# Fitting a minibinder to a Streptomyces RidA protein

Let's begin with the surface that the binder covered: a patch of helices and neighboring loops on a RidA family protein from an unclassified Streptomyces. A 77-residue minibinder lay across it, using its β-strands and loops. Every structure and binding outcome here was computed, and none was measured.

Target sequence: MTAEITRINPDQLHPTPGYHHITVVEAGRTAFLAGQCPLDRSGALVGHGDLDAQIDQVAANALAALSTVGAQPDQVVRSVIYVVSRDAAILGAAWQRLTHSAIGPAFTTASTLLGIAQLGFPGQLIEGDLTAALPT

Starting binder: MKLDKSKVLEILDNFPDGQGKIIVVDDSDYDFVYLRTAEEDGKKILYVLIVKKDGTAKSEKYDVTNMTDEEILELLQ

Here is the predicted structure of the unmutated complex.
């Protein structure tokens, strides 16, 4: 049995590009993932200077983490995406790549997209912070 | 890399939208492949995420609207 997840876009709020304004989760277990970074298994950055490569690596790492707890991407109930950029067009492109990725269903949930000055690993351009709902 | 054909066909035939399947790969370099289909703008899209044992990954996206199952299997093998 999957966790009951309801995604709501109220008519009085703006139309959204893939995410939902509200995600409601019924009782069950919750998996809080650590922020997923574009690192390989040894901790080395994948895609120096290449945001698209880093996005793809973050998506893969997020999937691996979700799979460890038996969660599908469509069981993600909260996402926060951090992009090192002051350029809204770059943020929008990153969002589009994530929503049109193998784990695109993860970004239909309540989501926040931020441009920031710096992330924790040298050369890191993106980080994904995801929370998933698991069945009881 | 060699994927289990029955698992690939299961995804192609009738897997729920928004969900995908991990296929573990018995290979010295590859760990697993994640496959998901989606309908986008009237096209059938196959998303492929390939994960190596060192943790690096590659993403592939194919328009398979007009491809047979055999053509898709060959694409992935």
């Amino acid at each position: 049995m999957t966790a009951e997840i309801t995604r709501i876009n109220p008519d009085q709020l703006h139309p959204t590009p893939g995410y939902h304004h509200i995600t409601v989760v019924e009782a069950g277990r919750t998996a809080f993932l650590a922020g997923q970074c574009p690192l390989d298994r040894s901790g080395a950055l994948v895609g120096h200077g290449d945001l698209d490569a880093q996005i793809d690596q973050v998506a893969a790492n997020a999937l691996a983490a979700l799979s460890t707890v038996g969660a599908q991407p469509d069981q993600v109930v909260r996402s926060v995406i951090y992009v090192v950029s002051r350029d809204a067009a770059i943020l929008g492109a990153a969002w589009q790549r994530l929503t049109h990725s193998a784990i695109g269903p993860a970004f239909t949930t309540a989501s926040t997209l931020l441009g920031i000055a710096q992330l924790g690993f040298p050369g890191q351009l993106i980080e994904g912070d995801l929370t998933a709902a698991l069945p009881t | 890399m060699k994927l289990d054909k029955s698992k690939v066909l299961e995804i192609l035939d009738n897997f729920p939208d928004g969900q995908g399947k991990i296929i573990v790969v018995d290979d010295s370099d590859y760990d697993f492949v994640y496959l998901r289909t989606a309908e986008e703008d009237g096209k059938k899209i196959l998303y492929v995420l390939i994960v190596k044992k060192d943790g690096t990954a590659k993403s592939e996206k194919y328009d398979v609207t007009n491809m047979t199952d055999e053509e898709i299997l060959e694409l992935l093998q």

At the outset, binder residues Y34, R36, Y47 and L49 covered a patch around target L63 and A102. To one side, a binder loop met target Q72. To the other, the binder's fourth strand and the loop before it met target R41, D56 and Q57.

## Trial 1: K21R

Binder K21, on the first strand, had no stable contact with the target. Relative to the running best, K21R did not appreciably alter the predicted association. Arginine found no partner either, and it kept the same positive charge. The starting design stayed in place.

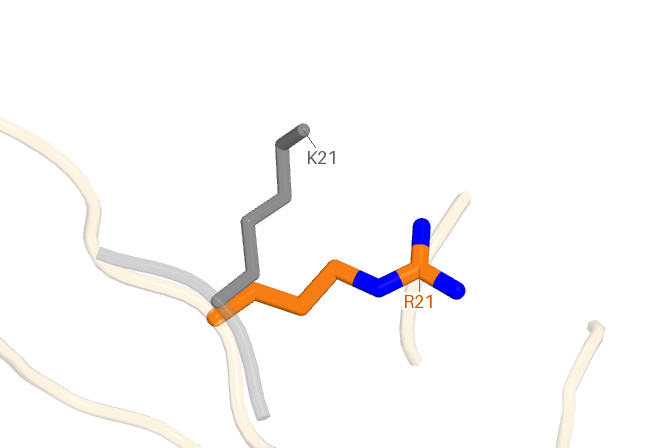
K21R, with no target residue near enough to draw; close-ups show old side chains in gray, new ones in orange and target residues in blue. Here and below, any dashes link polar atoms that lie close in one sampled model; the discussion ignores those that don't recur across predictions.

## Trial 2: A57L

Binder A57, on the fourth strand, shared a backbone hydrogen bond with target Q57. Introduced into the binder, A57L gave a predicted affinity that was severely compromised. No reliable bound arrangement emerged. A backbone bond draws the chains close, so leucine probably lacked room.

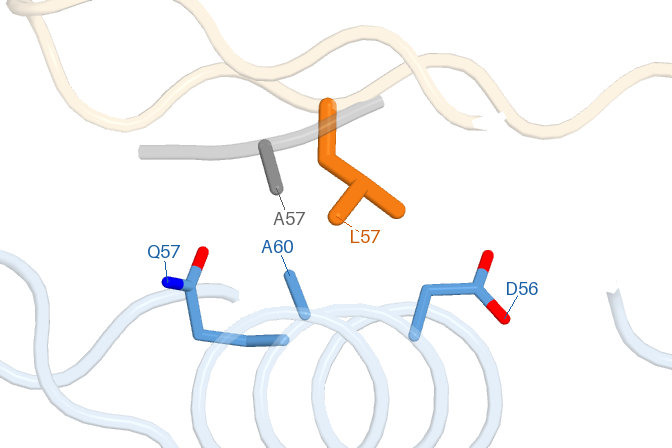
A57L beside target D56, Q57 and A60.

## Trial 3: E40K and S59R

Binder E40 grazed target H100, and binder S59 rested against target D56. Here's the takeaway for E40K with S59R: predicted binding deteriorated sharply. The binder could no longer be placed with confidence. You might expect arginine to suit a nearby aspartate, but its bulk, or the charge reversal at binder position 40, may have outweighed any attraction.

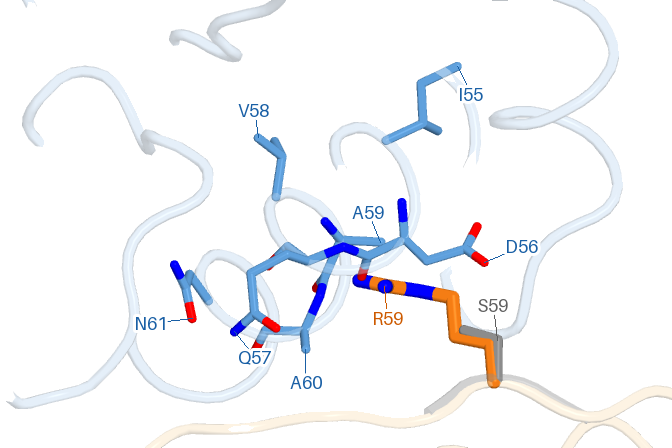
S59R, overlaid on the earlier pose, beside target residues I55 through N61.

## Trial 4: G18S and K61E

Binder G18, in a loop, only brushed target D74 and P105, while binder K61 brushed target H100. Relative to the running best, G18S with K61E strengthened the predicted association, and both were carried forward.

The serine packed against target D74 and P105 and hydrogen-bonded to D74. Next door, binder Q19 also gained packing and a hydrogen bond with that aspartate, while the glutamate remained peripheral. A better-anchored loop was a plausible explanation, though the substitutions were not separated.

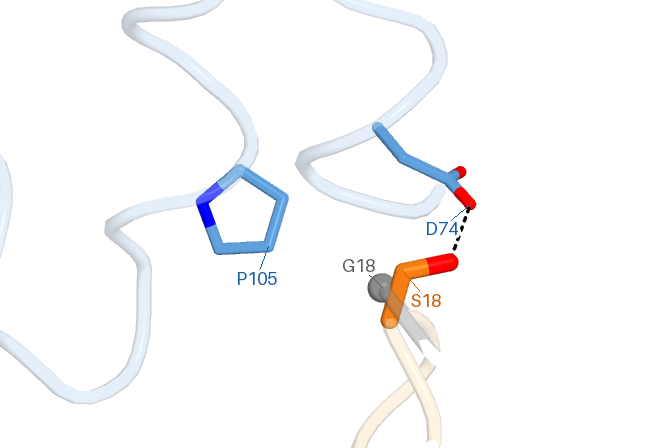
G18S beside target D74 and P105.

## Trial 5: A57F and E61T

Binder A57 had its backbone bond to target Q57, and binder E61 lay at the fringe of target H100. Together, A57F and E61T gave a predicted affinity that was badly compromised. No convincing complex formed in the model. Crowding by phenylalanine would echo the leucine result, but threonine may have contributed.

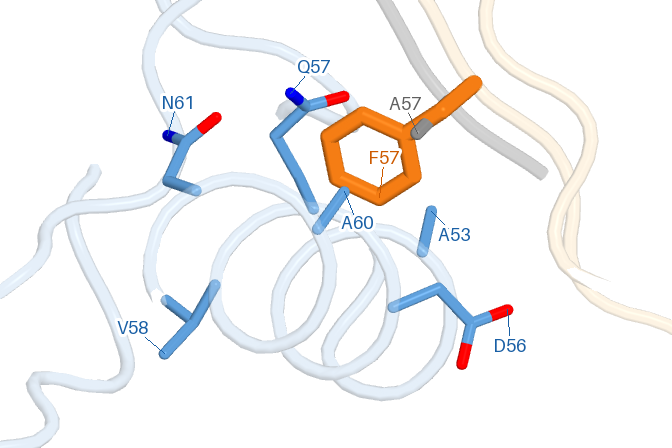
A57F, overlaid on the earlier pose, near target D56, Q57, A60 and N61.

## Trial 6: E61L

Now binder E61, with its faint touch on target H100, changed alone. The takeaway for E61L: predicted binding deteriorated. Leucine touched that histidine just as lightly, yet binder S18 lost its packing and binder Q19 its hydrogen bond to target D74. The local contacts did not explain those distant losses.

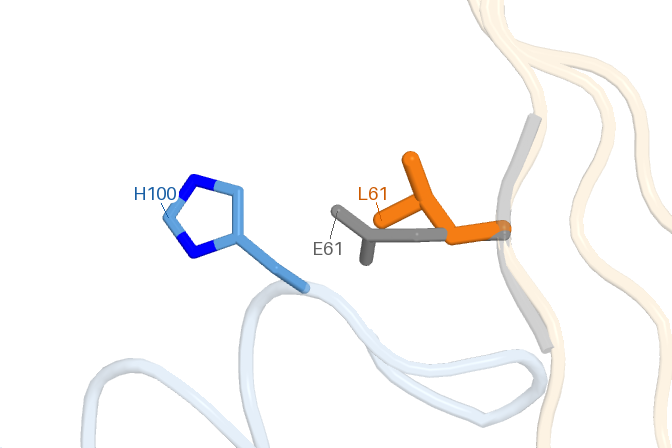
E61L beside target H100.

## Trial 7: S18G and D31G

Binder S18 hydrogen-bonded to target D74 and packed against D74 and P105, whereas binder D31 had no lasting target contact. Relative to the running best, S18G with D31G greatly weakened the predicted association.

Glycine 18 kept only a glancing contact with target P105, and binder Q19 stopped packing on target D74. That fitted a useful role for the serine hydroxyl, although glycine 31 might also have loosened the binder's second strand.

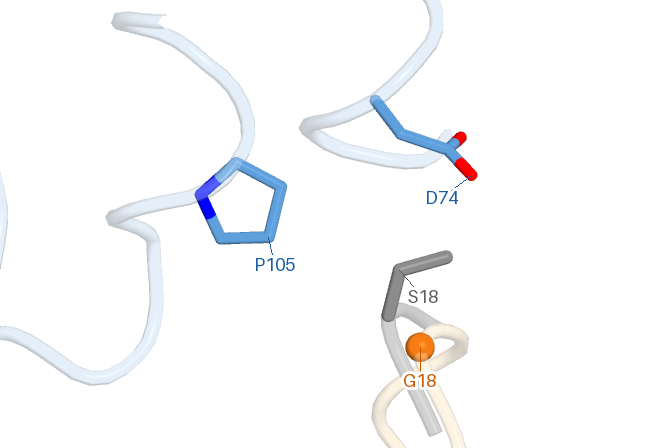
S18G beside target D74 and P105.

## Trial 8: D31P and D54S

Binder D31 made no persistent contact, and binder D54 hydrogen-bonded to target R41, backbone to backbone. Introduced together, D31P and D54S gave a computed affinity that was heavily compromised.

Serine preserved that bond, and binder S59 gained a backbone bond to target D56, but binder S18 and Q19 lost packing around target D74. Proline, which lacks an amide hydrogen, may have distorted the strand, though the pair left the cause open.

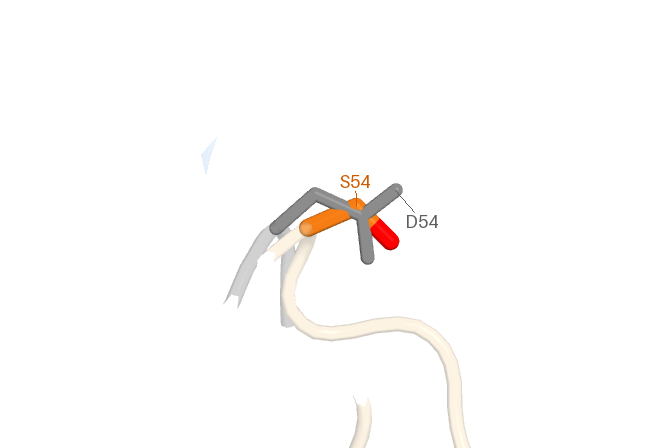
D54S, with no target residue close enough to appear.

## Trial 9: Q19R and R36W

Binder Q19 packed on target Q72 and D74 and hydrogen-bonded to D74. Binder R36 bonded to the backbone of target S101 and A102 and leaned on P105. Here's the takeaway for Q19R with R36W: expected binding fell steeply. The model found no dependable docking. Tryptophan could hardly reproduce arginine's fan of hydrogen-bond donors, but either substitution could have been responsible.

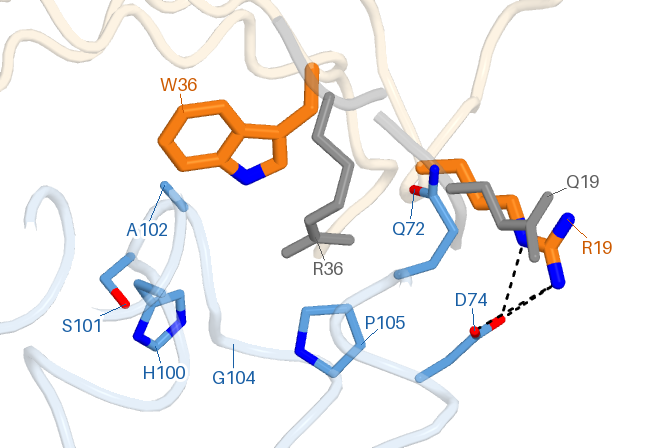
R36W and Q19R near target Q72, D74, S101, A102 and P105.

## Trial 10: K21R

Binder K21 still lacked a target partner when this substitution returned, now alongside S18 and E61. Relative to the running best, K21R left the predicted association essentially unchanged, and it was not kept. Arginine again made no stable contact. Elsewhere, gains such as binder T56 packing on target V46 apparently offset losses such as binder D54's bond to target R41.

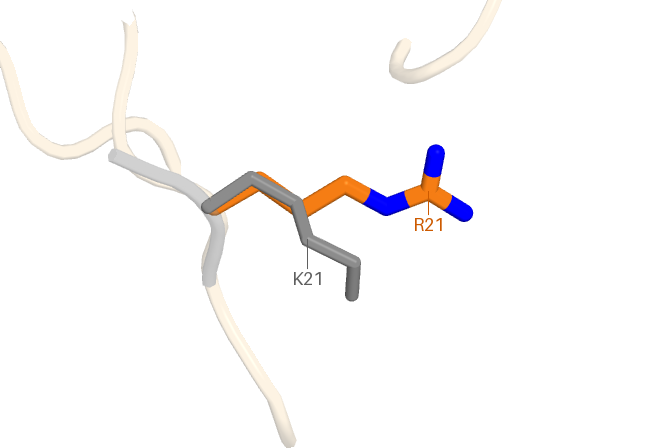
K21R, with no target residue within drawing distance.

## Trial 11: F32N and E40A

Binder F32 lightly touched target L63, as binder E40 did target H100. In combination, F32N and E40A gave a predicted affinity that was compromised.

Neither new residue held a contact. Some packing appeared elsewhere, but the loop at binder positions 18 to 20 lost contacts, including G20's backbone bond to target Q72. One or both original side chains may have helped seat the binder.

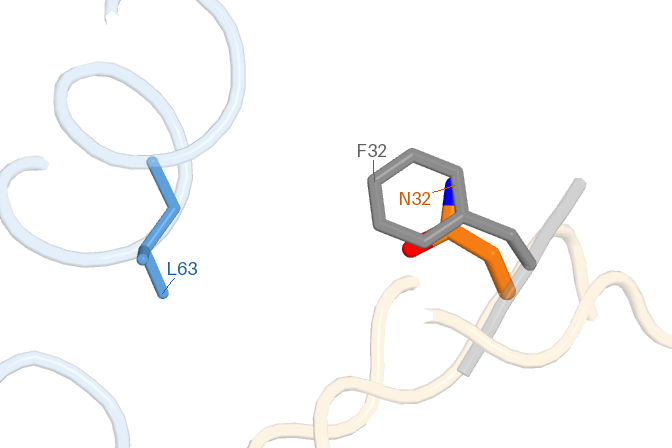
F32N beside target L63.

## Trial 12: Y47L

Binder Y47, on the third strand, lay against target H100, S101 and A102. The takeaway for Y47L: modelled binding deteriorated drastically. Leucine still met target S101 and A102 but missed H100. New contacts, including a hydrogen bond from binder E40 to that histidine, did not compensate. Tyrosine's long, flat side chain probably covered this stretch better.

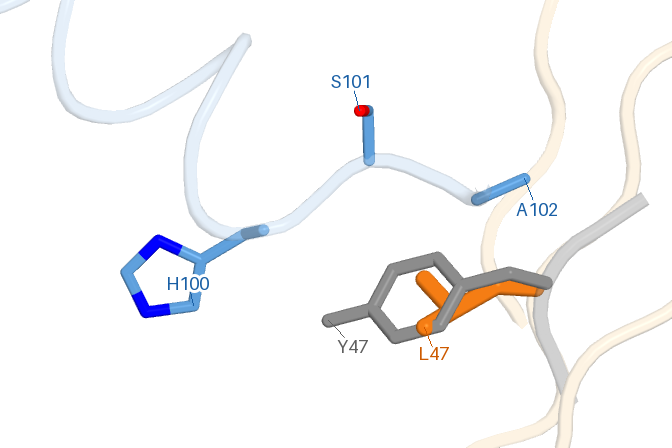
Y47L beside target H100, S101 and A102.

## Trial 13: Y34L and A57V

Binder Y34 packed against target L63, P73 and A102 and hydrogen-bonded to Q72, while binder A57 bonded to target Q57. Relative to the running best, Y34L with A57V severely weakened the predicted association. The binder's placement became uncertain. Losing an aromatic ring and its hydroxyl could have done that, as could squeezing in a branched valine.

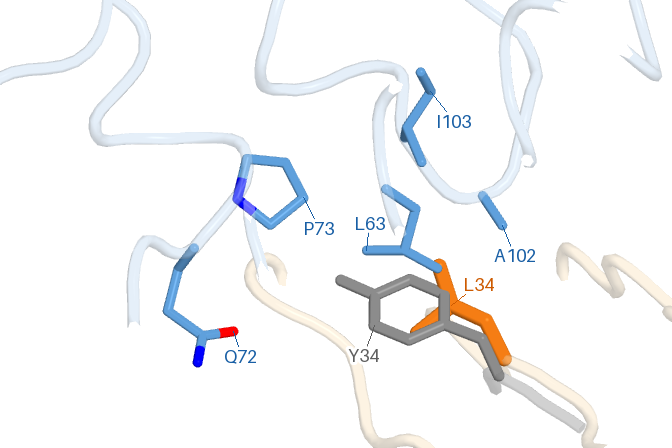
Y34L near target L63, Q72, P73 and A102.

## Trial 14: L49Y

Binder L49 nestled among target A60, L63 and A102. Introduced alone, L49Y gave an expected affinity that was deeply compromised, with no trustworthy bound structure. This nonpolar spot likely suited a compact aliphatic side chain better than a long ring ending in a hydroxyl.

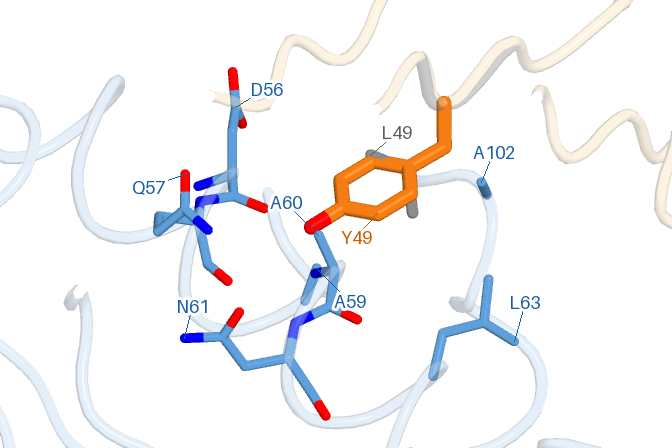
L49Y, overlaid on the earlier pose, near target A59, A60, L63 and A102.

## Trial 15: Y47H and A57N

Binder Y47 covered target H100 through A102, and binder A57 sat against target Q57. Here's the takeaway for Y47H with A57N: predicted binding dropped sharply, and no credible complex remained. Histidine was shorter than tyrosine and asparagine larger than alanine. Both fitted earlier size trends, so neither could take sole blame.

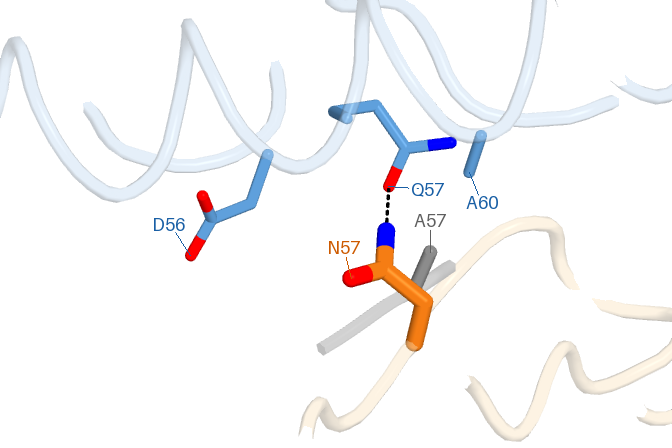
A57N beside target D56, Q57 and A60.

## Trial 16: D31F and E61L

Binder D31 had no regular target partner, and binder E61 skimmed target H100. Relative to the running best, D31F with E61L greatly weakened the computed association.

Neither side chain gained a contact. The fourth strand picked up interactions, while binder S18 and Q19 lost packing around target D74. E61L alone had cost less, suggesting that D31F added harm by some indirect route.

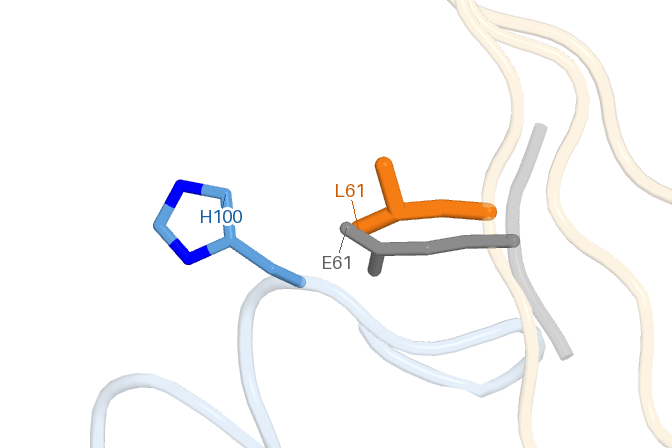
E61L beside target H100.

## Trial 17: K58Y

Binder K58, on the fourth strand, had no sustained contact with the target. Introduced into the binder, K58Y gave a predicted affinity that was improved, and it joined the running best.

Tyrosine only grazed target D56, while binder T56 now packed on target V46. Tyrosine is comfortable in β-strands and may have steadied this one, since its own contact explained little.

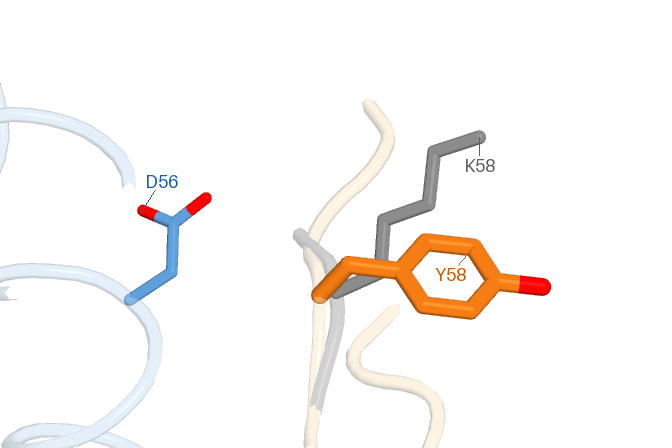
K58Y beside target D56.

## Trial 18: G55Q and T56S

Binder G55 shared a backbone hydrogen bond with target Q57, and binder T56 packed against target D40 and V46. The takeaway for G55Q with T56S: predicted binding improved, and both were kept.

Glutamine retained the backbone bond, packed on target R41, and hydrogen-bonded to target N61 and the backbone of A60. Serine touched the target only lightly. There were apparent costs: binder D54 approached the like-charged target D40, and binder L49 lost its packing on target L63 and A102. Glutamine's polar reach plausibly outweighed these, though serine's share was unresolved.

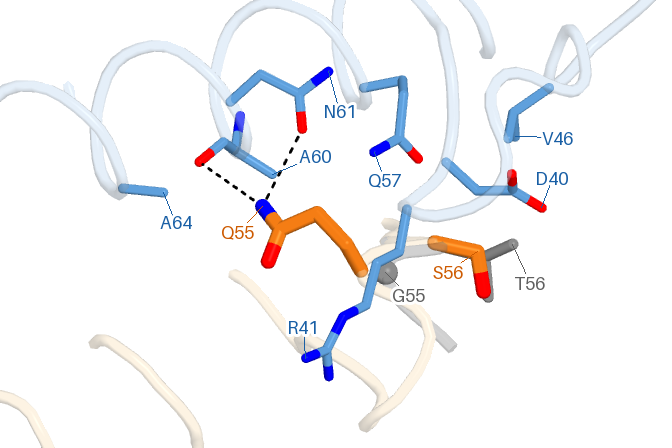
G55Q and T56S near target D40, R41, V46, Q57, A60 and N61.

## What the target wanted

The overall best design carried G18S, G55Q, T56S, K58Y and K61E. It was predicted to bind far better than the start, with a confidently modelled interface.

Final binder: MKLDKSKVLEILDNFPDSQGKIIVVDDSDYDFVYLRTAEEDGKKILYVLIVKKDQSAYSEEYDVTNMTDEEILELLQ

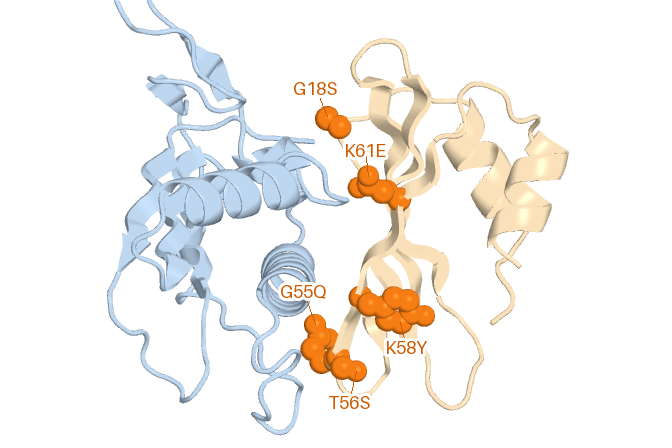
The final complex, with the target pale blue, the binder pale orange and the changed side chains as orange spheres.

So what did the predictions favor? In the center, they favored tyrosine at binder position 47, spanning target H100 to A102, and leucine at 49, against target A60. Binder Y34 combined packing with a bond to target Q72, and binder R36 supplied donors to the target backbone, though both were only replaced in pairs.

At the edges, the favored designs offered hydrogen bonds: binder S18 and Q19 to target D74, and binder Q55 to target A60 and N61. The fourth strand did best with small residues at binder positions 57 and 59, facing target Q57 and D56, and with tyrosine at 58.

The predictions argued against enlarging binder A57 or L49, shortening binder Y47, or swapping binder E61 for leucine. They also urged caution away from the interface: binder D31 held no steady target contact, yet every pair of substitutions that removed it fared much worse.